User: The target is ZapA, a cell division protein from Falseniella ignava, and the binder is a 71-residue minibinder.
The target sequence, which may be one domain of the protein, is: MHKRFRTTINGKDYVITGEKSAQHMDVVIDLLKTQLEQLHHIDPTLDTTDRCILMAINAISDSLSRENRIKQLEEEIQAIKSQNGMNFK
The starting binder is: MRYISVEYDPEENKLRVDSNLDKDDEDDPLVFVAAVDDLAAEAIEENSGDEKVQQDIARQALEAIIKFLRS
What does the site look like?

Advisor: It combines a strand edge, around target Tyr14 to Thr17, with helical surfaces that include target Ile29, Leu32, Ala56, Ile60 and Leu64. The binder's first strand pairs with that edge, and its two helices lie against the target's helices. Every structure and outcome here is a computed prediction, with no laboratory measurement behind it.

User: In the first trial, does Ser5 to Ile make a better or a worse binder?

Advisor: A far better one, by prediction. Ser5, on the binder's first strand, only grazes target Thr17, whereas Ile packs against both Thr17 and Arg4. Binder Val6 also gains a backbone hydrogen bond to target Thr17, although binder Arg70 loses its salt bridge to target Asp50. Ile is branched and suits strands, so it plausibly steadies the pairing while adding nonpolar contact. This becomes the baseline, the best design so far.

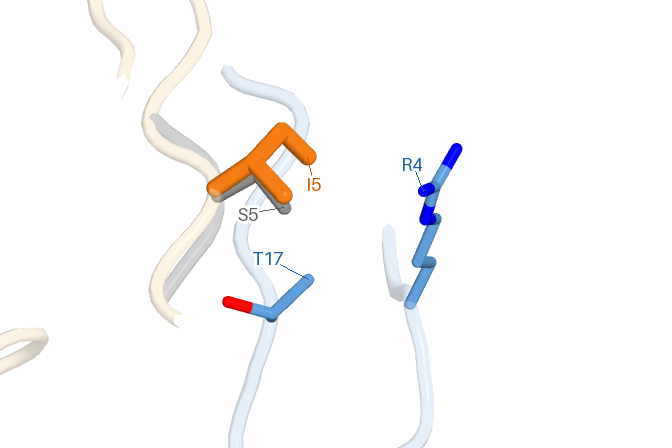
Binder Ser5 to Ile beside target Arg4 and Thr17, with the old side chain gray, the new one orange and target residues blue. Only one of the repeated predictions is pictured each time, with dashes for its possible hydrogen bonds; the text counts only contacts that most of the models share.

User: Estimate whether Tyr3 to Leu improves, impairs or maintains binding.

Advisor: It likely impairs binding, so Tyr stays. Both side chains pack on target Val15 from the same strand, so the local contact doesn't explain the drop. Farther off, some contacts form and others go, including the hydrogen bond from binder Asp37 to target Ser63. A flat ring may seat the strand better than Leu does.

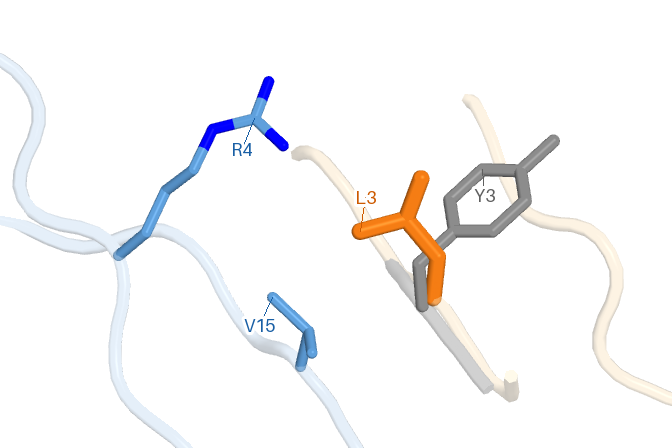
Binder Tyr3 to Leu, with target Arg4 and Val15.

User: Tell me what Glu26 to Arg does to affinity for the target.

Advisor: It leaves predicted affinity about unchanged. This binder loop position makes no lasting contact with the target as either Glu or Arg, which probably explains why reversing its charge matters so little. The baseline keeps Glu.

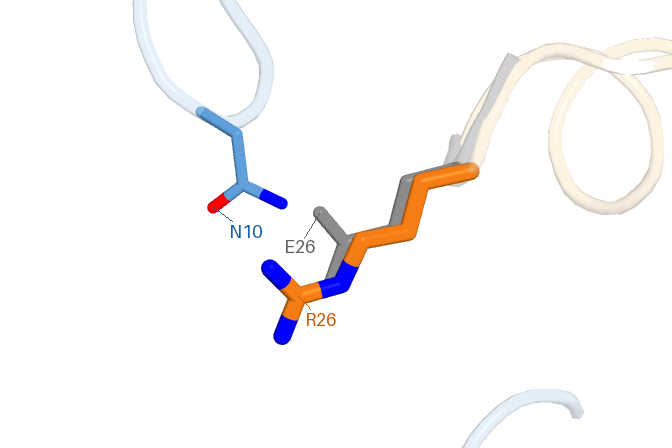
Binder Glu26 to Arg, shown with target Asn10.

User: Good or bad for binding: Ala61 to Ile?

Advisor: Very bad, in the prediction, and it is dropped. Ala61, in the binder's second helix, rests against target Ile60, and the larger side chain does too. However, binder Asp37 loses its contacts with target Ile60 and Ser63, and binder Leu30 leaves target Met55. The added bulk probably props the first helix away from the target.

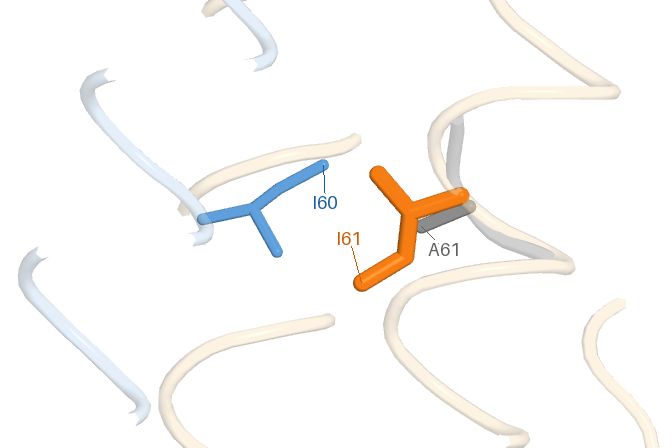
Binder Ala61 to Ile, next to target Ile60.

User: What would you expect from Ala34 to Ile?

Advisor: Expect much weaker binding, so Ala remains. From the binder's first helix, Ala34 lightly touches target Met25, Val28, Ile29 and Leu32. With Ile, the binder has no reliably predicted placement, so there are no new contacts to interpret. What looks like a hydrophobic pocket to fill may only have room for a methyl group.

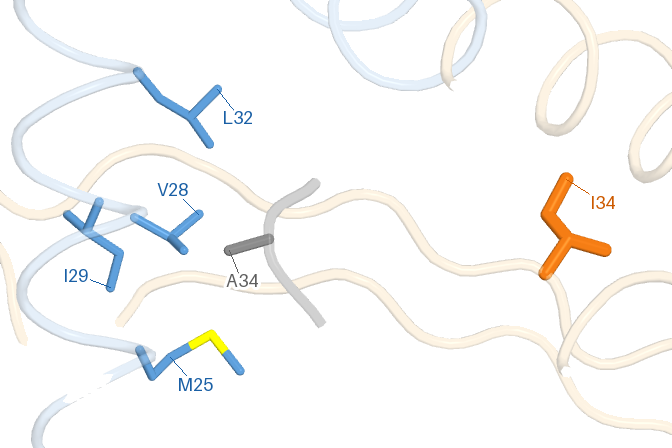
Binder Ala34 to Ile, overlaid on the earlier design's pose, with target Met25, Val28, Ile29 and Leu32.

User: What does Asp28 to Asn do to the strength of the complex?

Advisor: Nothing notable is predicted. Asp28, in the binder's first helix, packs on target Tyr14 and hydrogen bonds to it. Asn keeps the hydrogen bond, though the packing goes, as does the salt bridge between binder Asp27 and target Lys12. The negative charge at position 28 seems dispensable when a similarly shaped polar group replaces it. The baseline is unchanged.

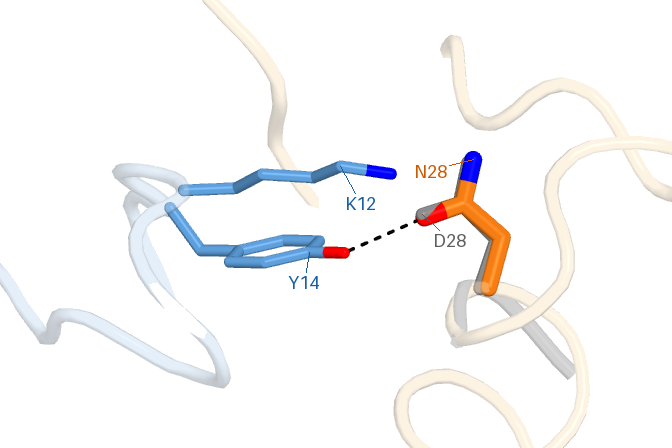
Binder Asp28 to Asn, with target Lys12 and Tyr14.

User: Would Ile44 to Met give a better or a worse binder?

Advisor: A better binder is predicted. Ile44, in the first helix, packs against target Leu64 and Glu67, and Met keeps both while also reaching Ser63. Its longer, flexible side chain probably follows this helical surface more closely, outweighing a lost hydrogen bond between binder Ser48 and target Glu67. Met44 joins Ile5 in the baseline.

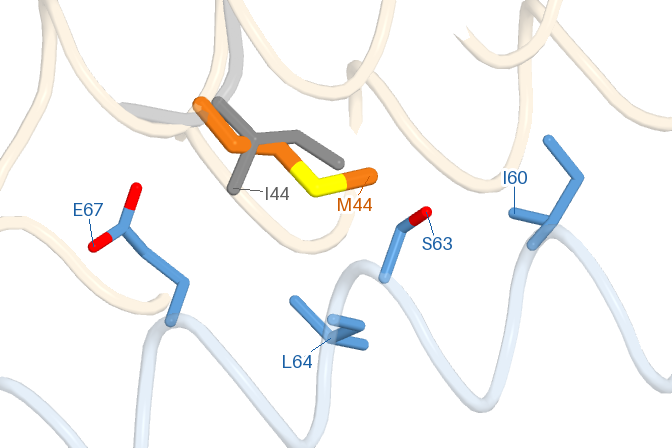
Binder Ile44 to Met, with target Ile60, Ser63, Leu64 and Glu67.

User: Is Asp37 to Thr likely to improve, impair or maintain binding?

Advisor: It likely impairs it, and Asp is retained. In the binder's first helix, Asp37 packs on target Ala59 and Ile60 and hydrogen bonds to Ser63. Thr preserves the packing but not that bond, perhaps because its hydroxyl cannot reach as far as the carboxylate. Contacts also shift elsewhere, with binder Tyr3 leaving target Val15, so the bond may not be the whole cause.

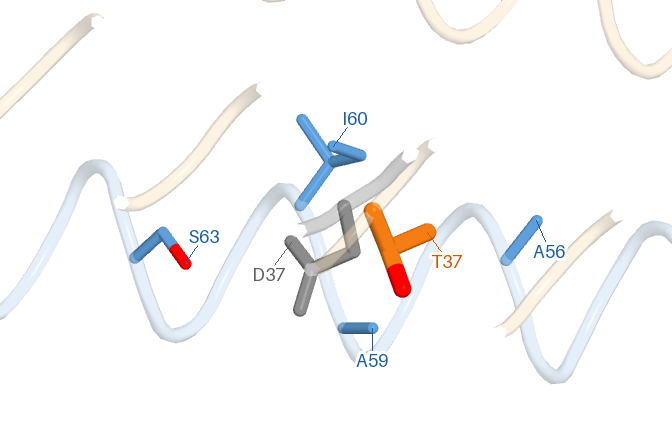
Binder Asp37 to Thr, with target Ala56, Ala59, Ile60 and Ser63.

User: What does Glu42 to Gly do to affinity?

Advisor: Predicted affinity stays about the same. Glu42, also in the binder's first helix, lies against target Glu19, an awkward pairing of like charges. Gly nearly removes that contact, but binder Glu46 now sits close to the same target residue. One repulsion may simply replace another, and Gly is also a poor helix former. The substitution isn't carried forward.

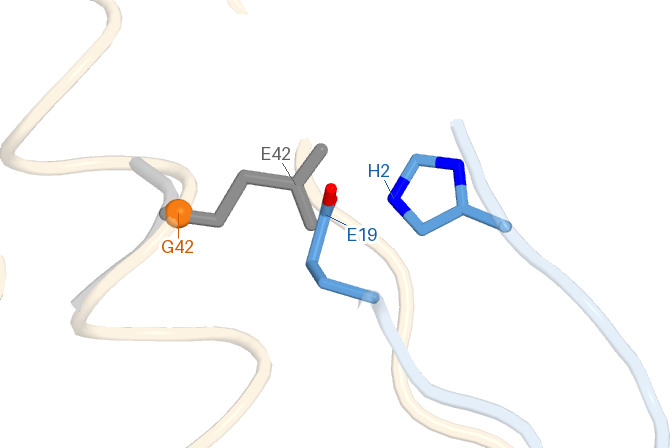
Binder Glu42 to Gly, with target His2 and Glu19.

User: Is Gln55 to Tyr good or bad for binding?

Advisor: Neither, as modelled. Gln55, in the binder's second helix, just brushes target Leu64, while the Tyr ring packs against it. Meanwhile binder Ile65 loses contact with target Ile60, so the gain may be offset farther along the helix. Gln stays.

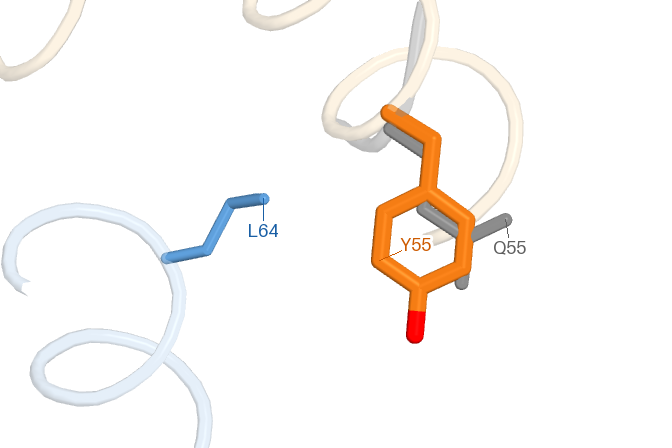
Binder Gln55 to Tyr, beside target Leu64.

User: What would you expect if Asp28 to Thr were applied?

Advisor: Expect weaker binding, so the baseline holds. Thr loses the hydrogen bond to target Tyr14 and scarcely meets the ring. Nearby, binder Asp25 loses its salt bridge to target Lys12, and binder Asp27 no longer packs on target Ile9 and Asn10. Since Asn keeps the Tyr14 bond and is tolerated, that bond plausibly helps hold this end of the helix in place.

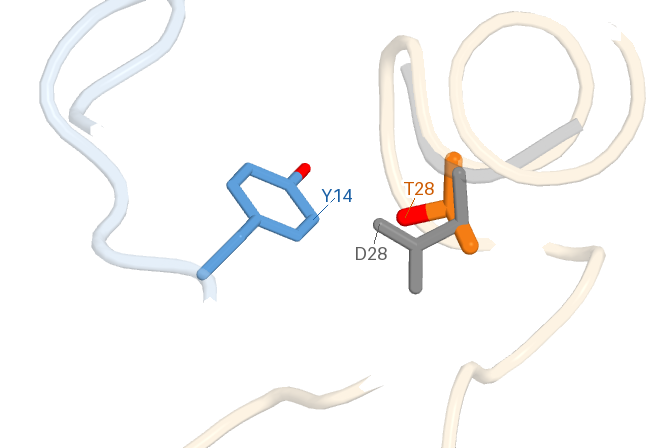
Binder Asp28 to Thr, beside target Tyr14.

User: How does Ile4 to Val affect the strength of the complex?

Advisor: It has no notable predicted effect. Ile4, in the binder's first strand, makes backbone hydrogen bonds with target Val15 and Thr17 and packs on Ile16. The shorter Val gives up that packing but keeps the bonds, suggesting that strand pairing matters more here than one extra carbon. The baseline keeps Ile.

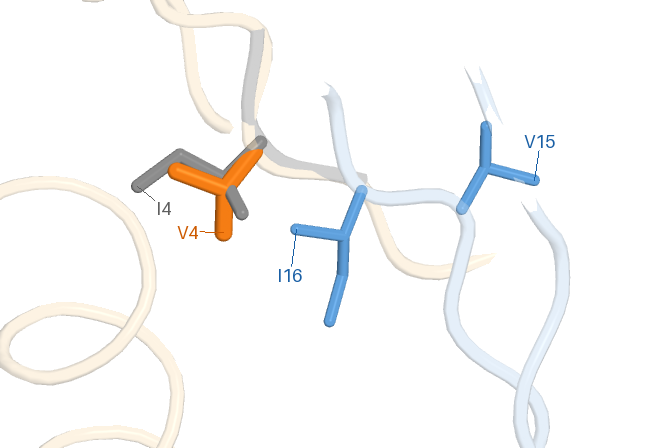
Binder Ile4 to Val, with target Val15 and Ile16.

User: Does Met1 to Glu make the binder better or worse?

Advisor: Neither; it is predicted to stay comparable. Both residues pack on target Val15, and Glu adds a salt bridge to target Arg6. At a chain end, which is probably mobile and exposed to water, such a charge pair may be worth little. Met is kept.

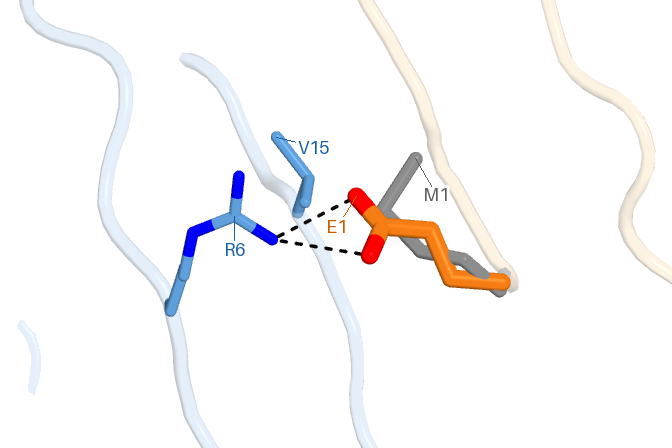
Binder Met1 to Glu, with target Arg6 and Val15.

User: Estimate the effect of Leu62 to Phe on binding.

Advisor: It likely impairs binding and is set aside. Leu62, in the binder's second helix, packs against target Ala56, Ile57 and Ile60, and Phe touches the same residues. The contacts alone don't account for the loss, though a rigid ring may fit this aliphatic patch less comfortably.

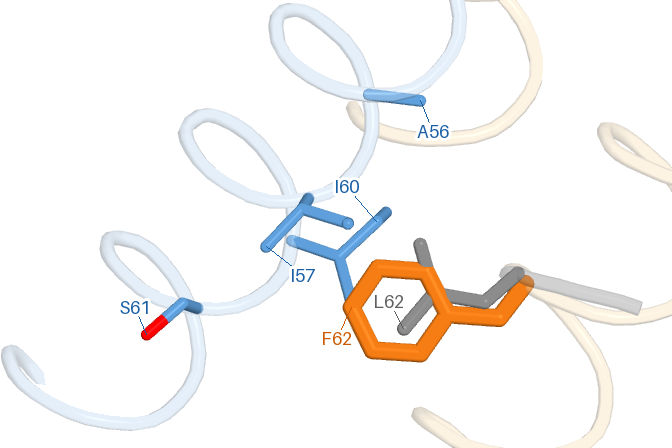
Binder Leu62 to Phe, with target Ala56, Ile57, Ile60 and Ser61.

User: Tell me what Ala61 to Ser does to affinity.

Advisor: It leaves computed affinity roughly where it is. Ser packs on target Ile60 as Ala does, and elsewhere binder Glu42 gains a hydrogen bond to target His2. Set beside the large loss with Ile, this suggests that small size matters more than hydrophobicity at position 61. Ala remains in the baseline.

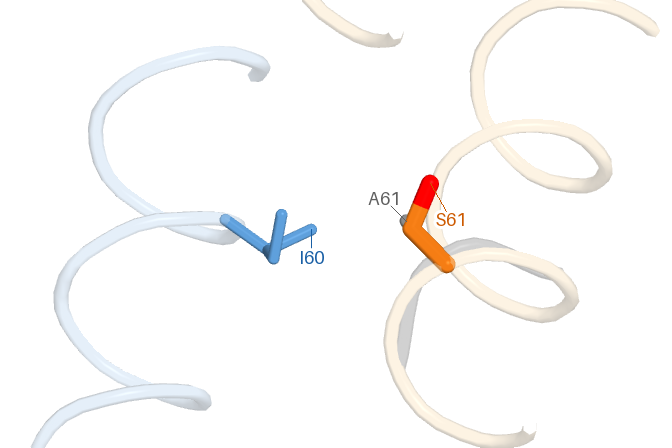
Binder Ala61 to Ser, next to target Ile60.

User: Good or bad for binding: Glu45 to Arg?

Advisor: Good, according to the prediction. Glu45, in the binder's first helix, hardly touches target Glu67 and carries the same charge. Arg packs against that residue and forms a salt bridge with it, which probably drives the gain. Elsewhere, binder Ile5 stops packing on target Thr17, while binder Ile4 gains a backbone hydrogen bond to it. Arg45 enters the baseline alongside Ile5 and Met44.

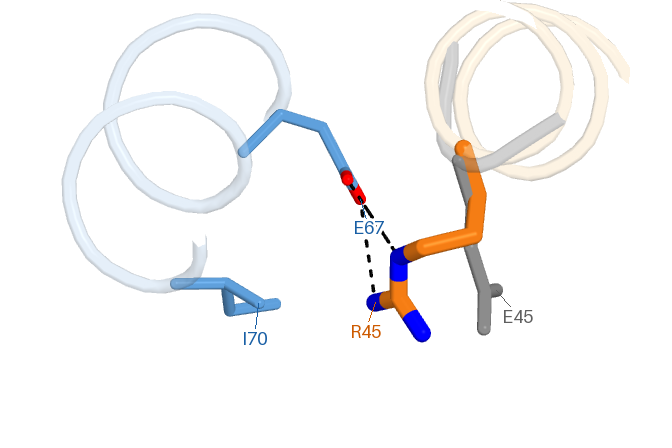
Binder Glu45 to Arg, with target Glu67 and Ile70.

User: What would you expect from Ala35 to Gln?

Advisor: Expect far weaker binding, so it isn't adopted. Ala35, in the binder's first helix, only skims target Ile16. With Gln, the prediction finds no dependable arrangement for the complex. A longer polar side chain may be hard to accommodate beside this nonpolar strand residue, but there are no new contacts to confirm that.

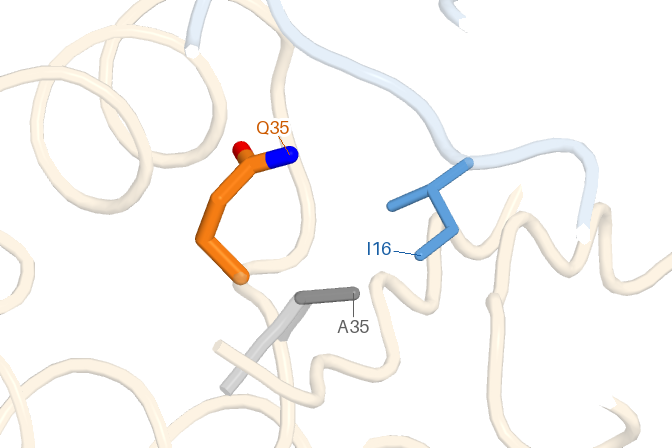
Binder Ala35 to Gln, overlaid on the earlier design's pose, with target Ile16.

User: What does Met44 to Ile do to the strength of the complex?

Advisor: It weakens the modelled complex. Restoring the original binder residue keeps the packing on target Leu64 and Glu67 but loses Ser63. This mirrors the earlier trial at this position and suggests that Met's reach still helps with Arg45 next door. Met stays.

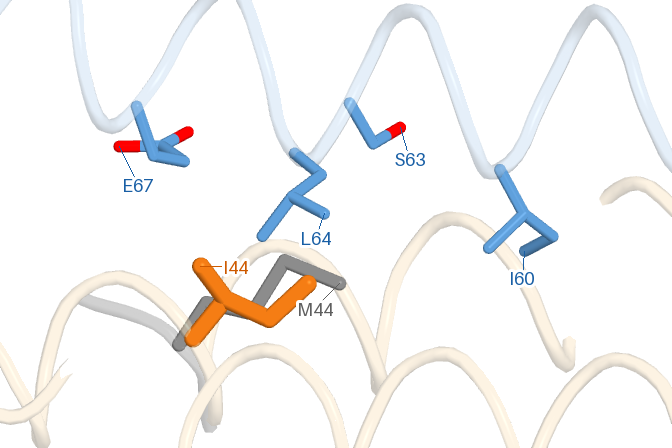
Binder Met44 to Ile, with target Ile60, Ser63, Leu64 and Glu67.

User: Does Tyr3 to Phe give a better or a worse binder?

Advisor: Neither; the two are predicted to be comparable. Phe packs on target Val15 as Tyr does, although binder Glu42 loses its packing on target His2. Given the drop with Leu, the ring appears useful and its hydroxyl optional. The baseline keeps Tyr.

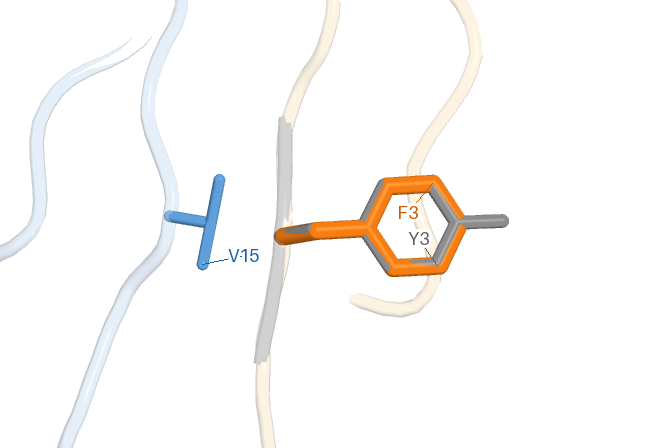
Binder Tyr3 to Phe, beside target Val15.

User: Which design is best overall?

Advisor: The one carrying Ser5 to Ile, Ile44 to Met and Glu45 to Arg. It is predicted to bind far better than the starting design, with a confidently modelled interface.
Its sequence is: MRYIIVEYDPEENKLRVDSNLDKDDEDDPLVFVAAVDDLAAEAMRENSGDEKVQQDIARQALEAIIKFLRS

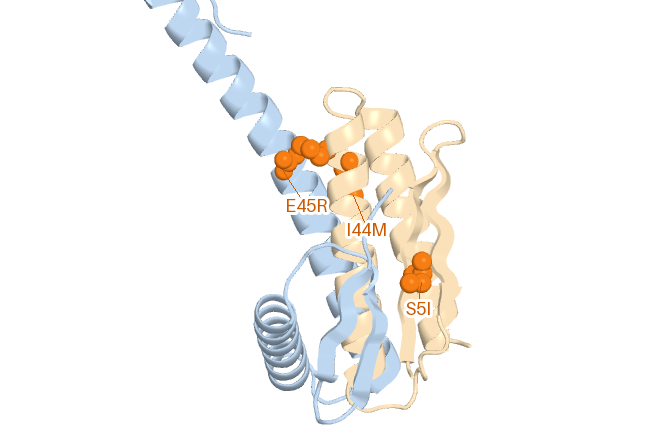
The whole final complex, with the target pale blue, the binder pale orange and the side chains that differ from the start as orange spheres.

User: What does this target want from a binder?

Advisor: The predictions favor a strand paired with target Val15 and Thr17, with Ile or Val at binder position 4, an aromatic ring at 3, and Ile at 5 against target Arg4.

Along the binder's first helix, they favor Asp or Asn at 28 to hydrogen bond with target Tyr14, and Asp at 37 to reach target Ser63. Met suits position 44, spanning target Ser63, Leu64 and Glu67, and Arg at 45 complements the charge of that Glu67. In the second helix, Leu at 62 is preferred to Phe against target Ala56, Ile57 and Ile60.

Above all, they favor keeping the close-fitting binder positions small: Ala at 34 and 35, and Ala or Ser at 61. The larger side chains tried there bring the steepest predicted losses. Thr at 28 or 37, which gives up a hydrogen bond, is also best avoided, while the substitutions tried at 1, 26, 42 and 55 make little predicted difference.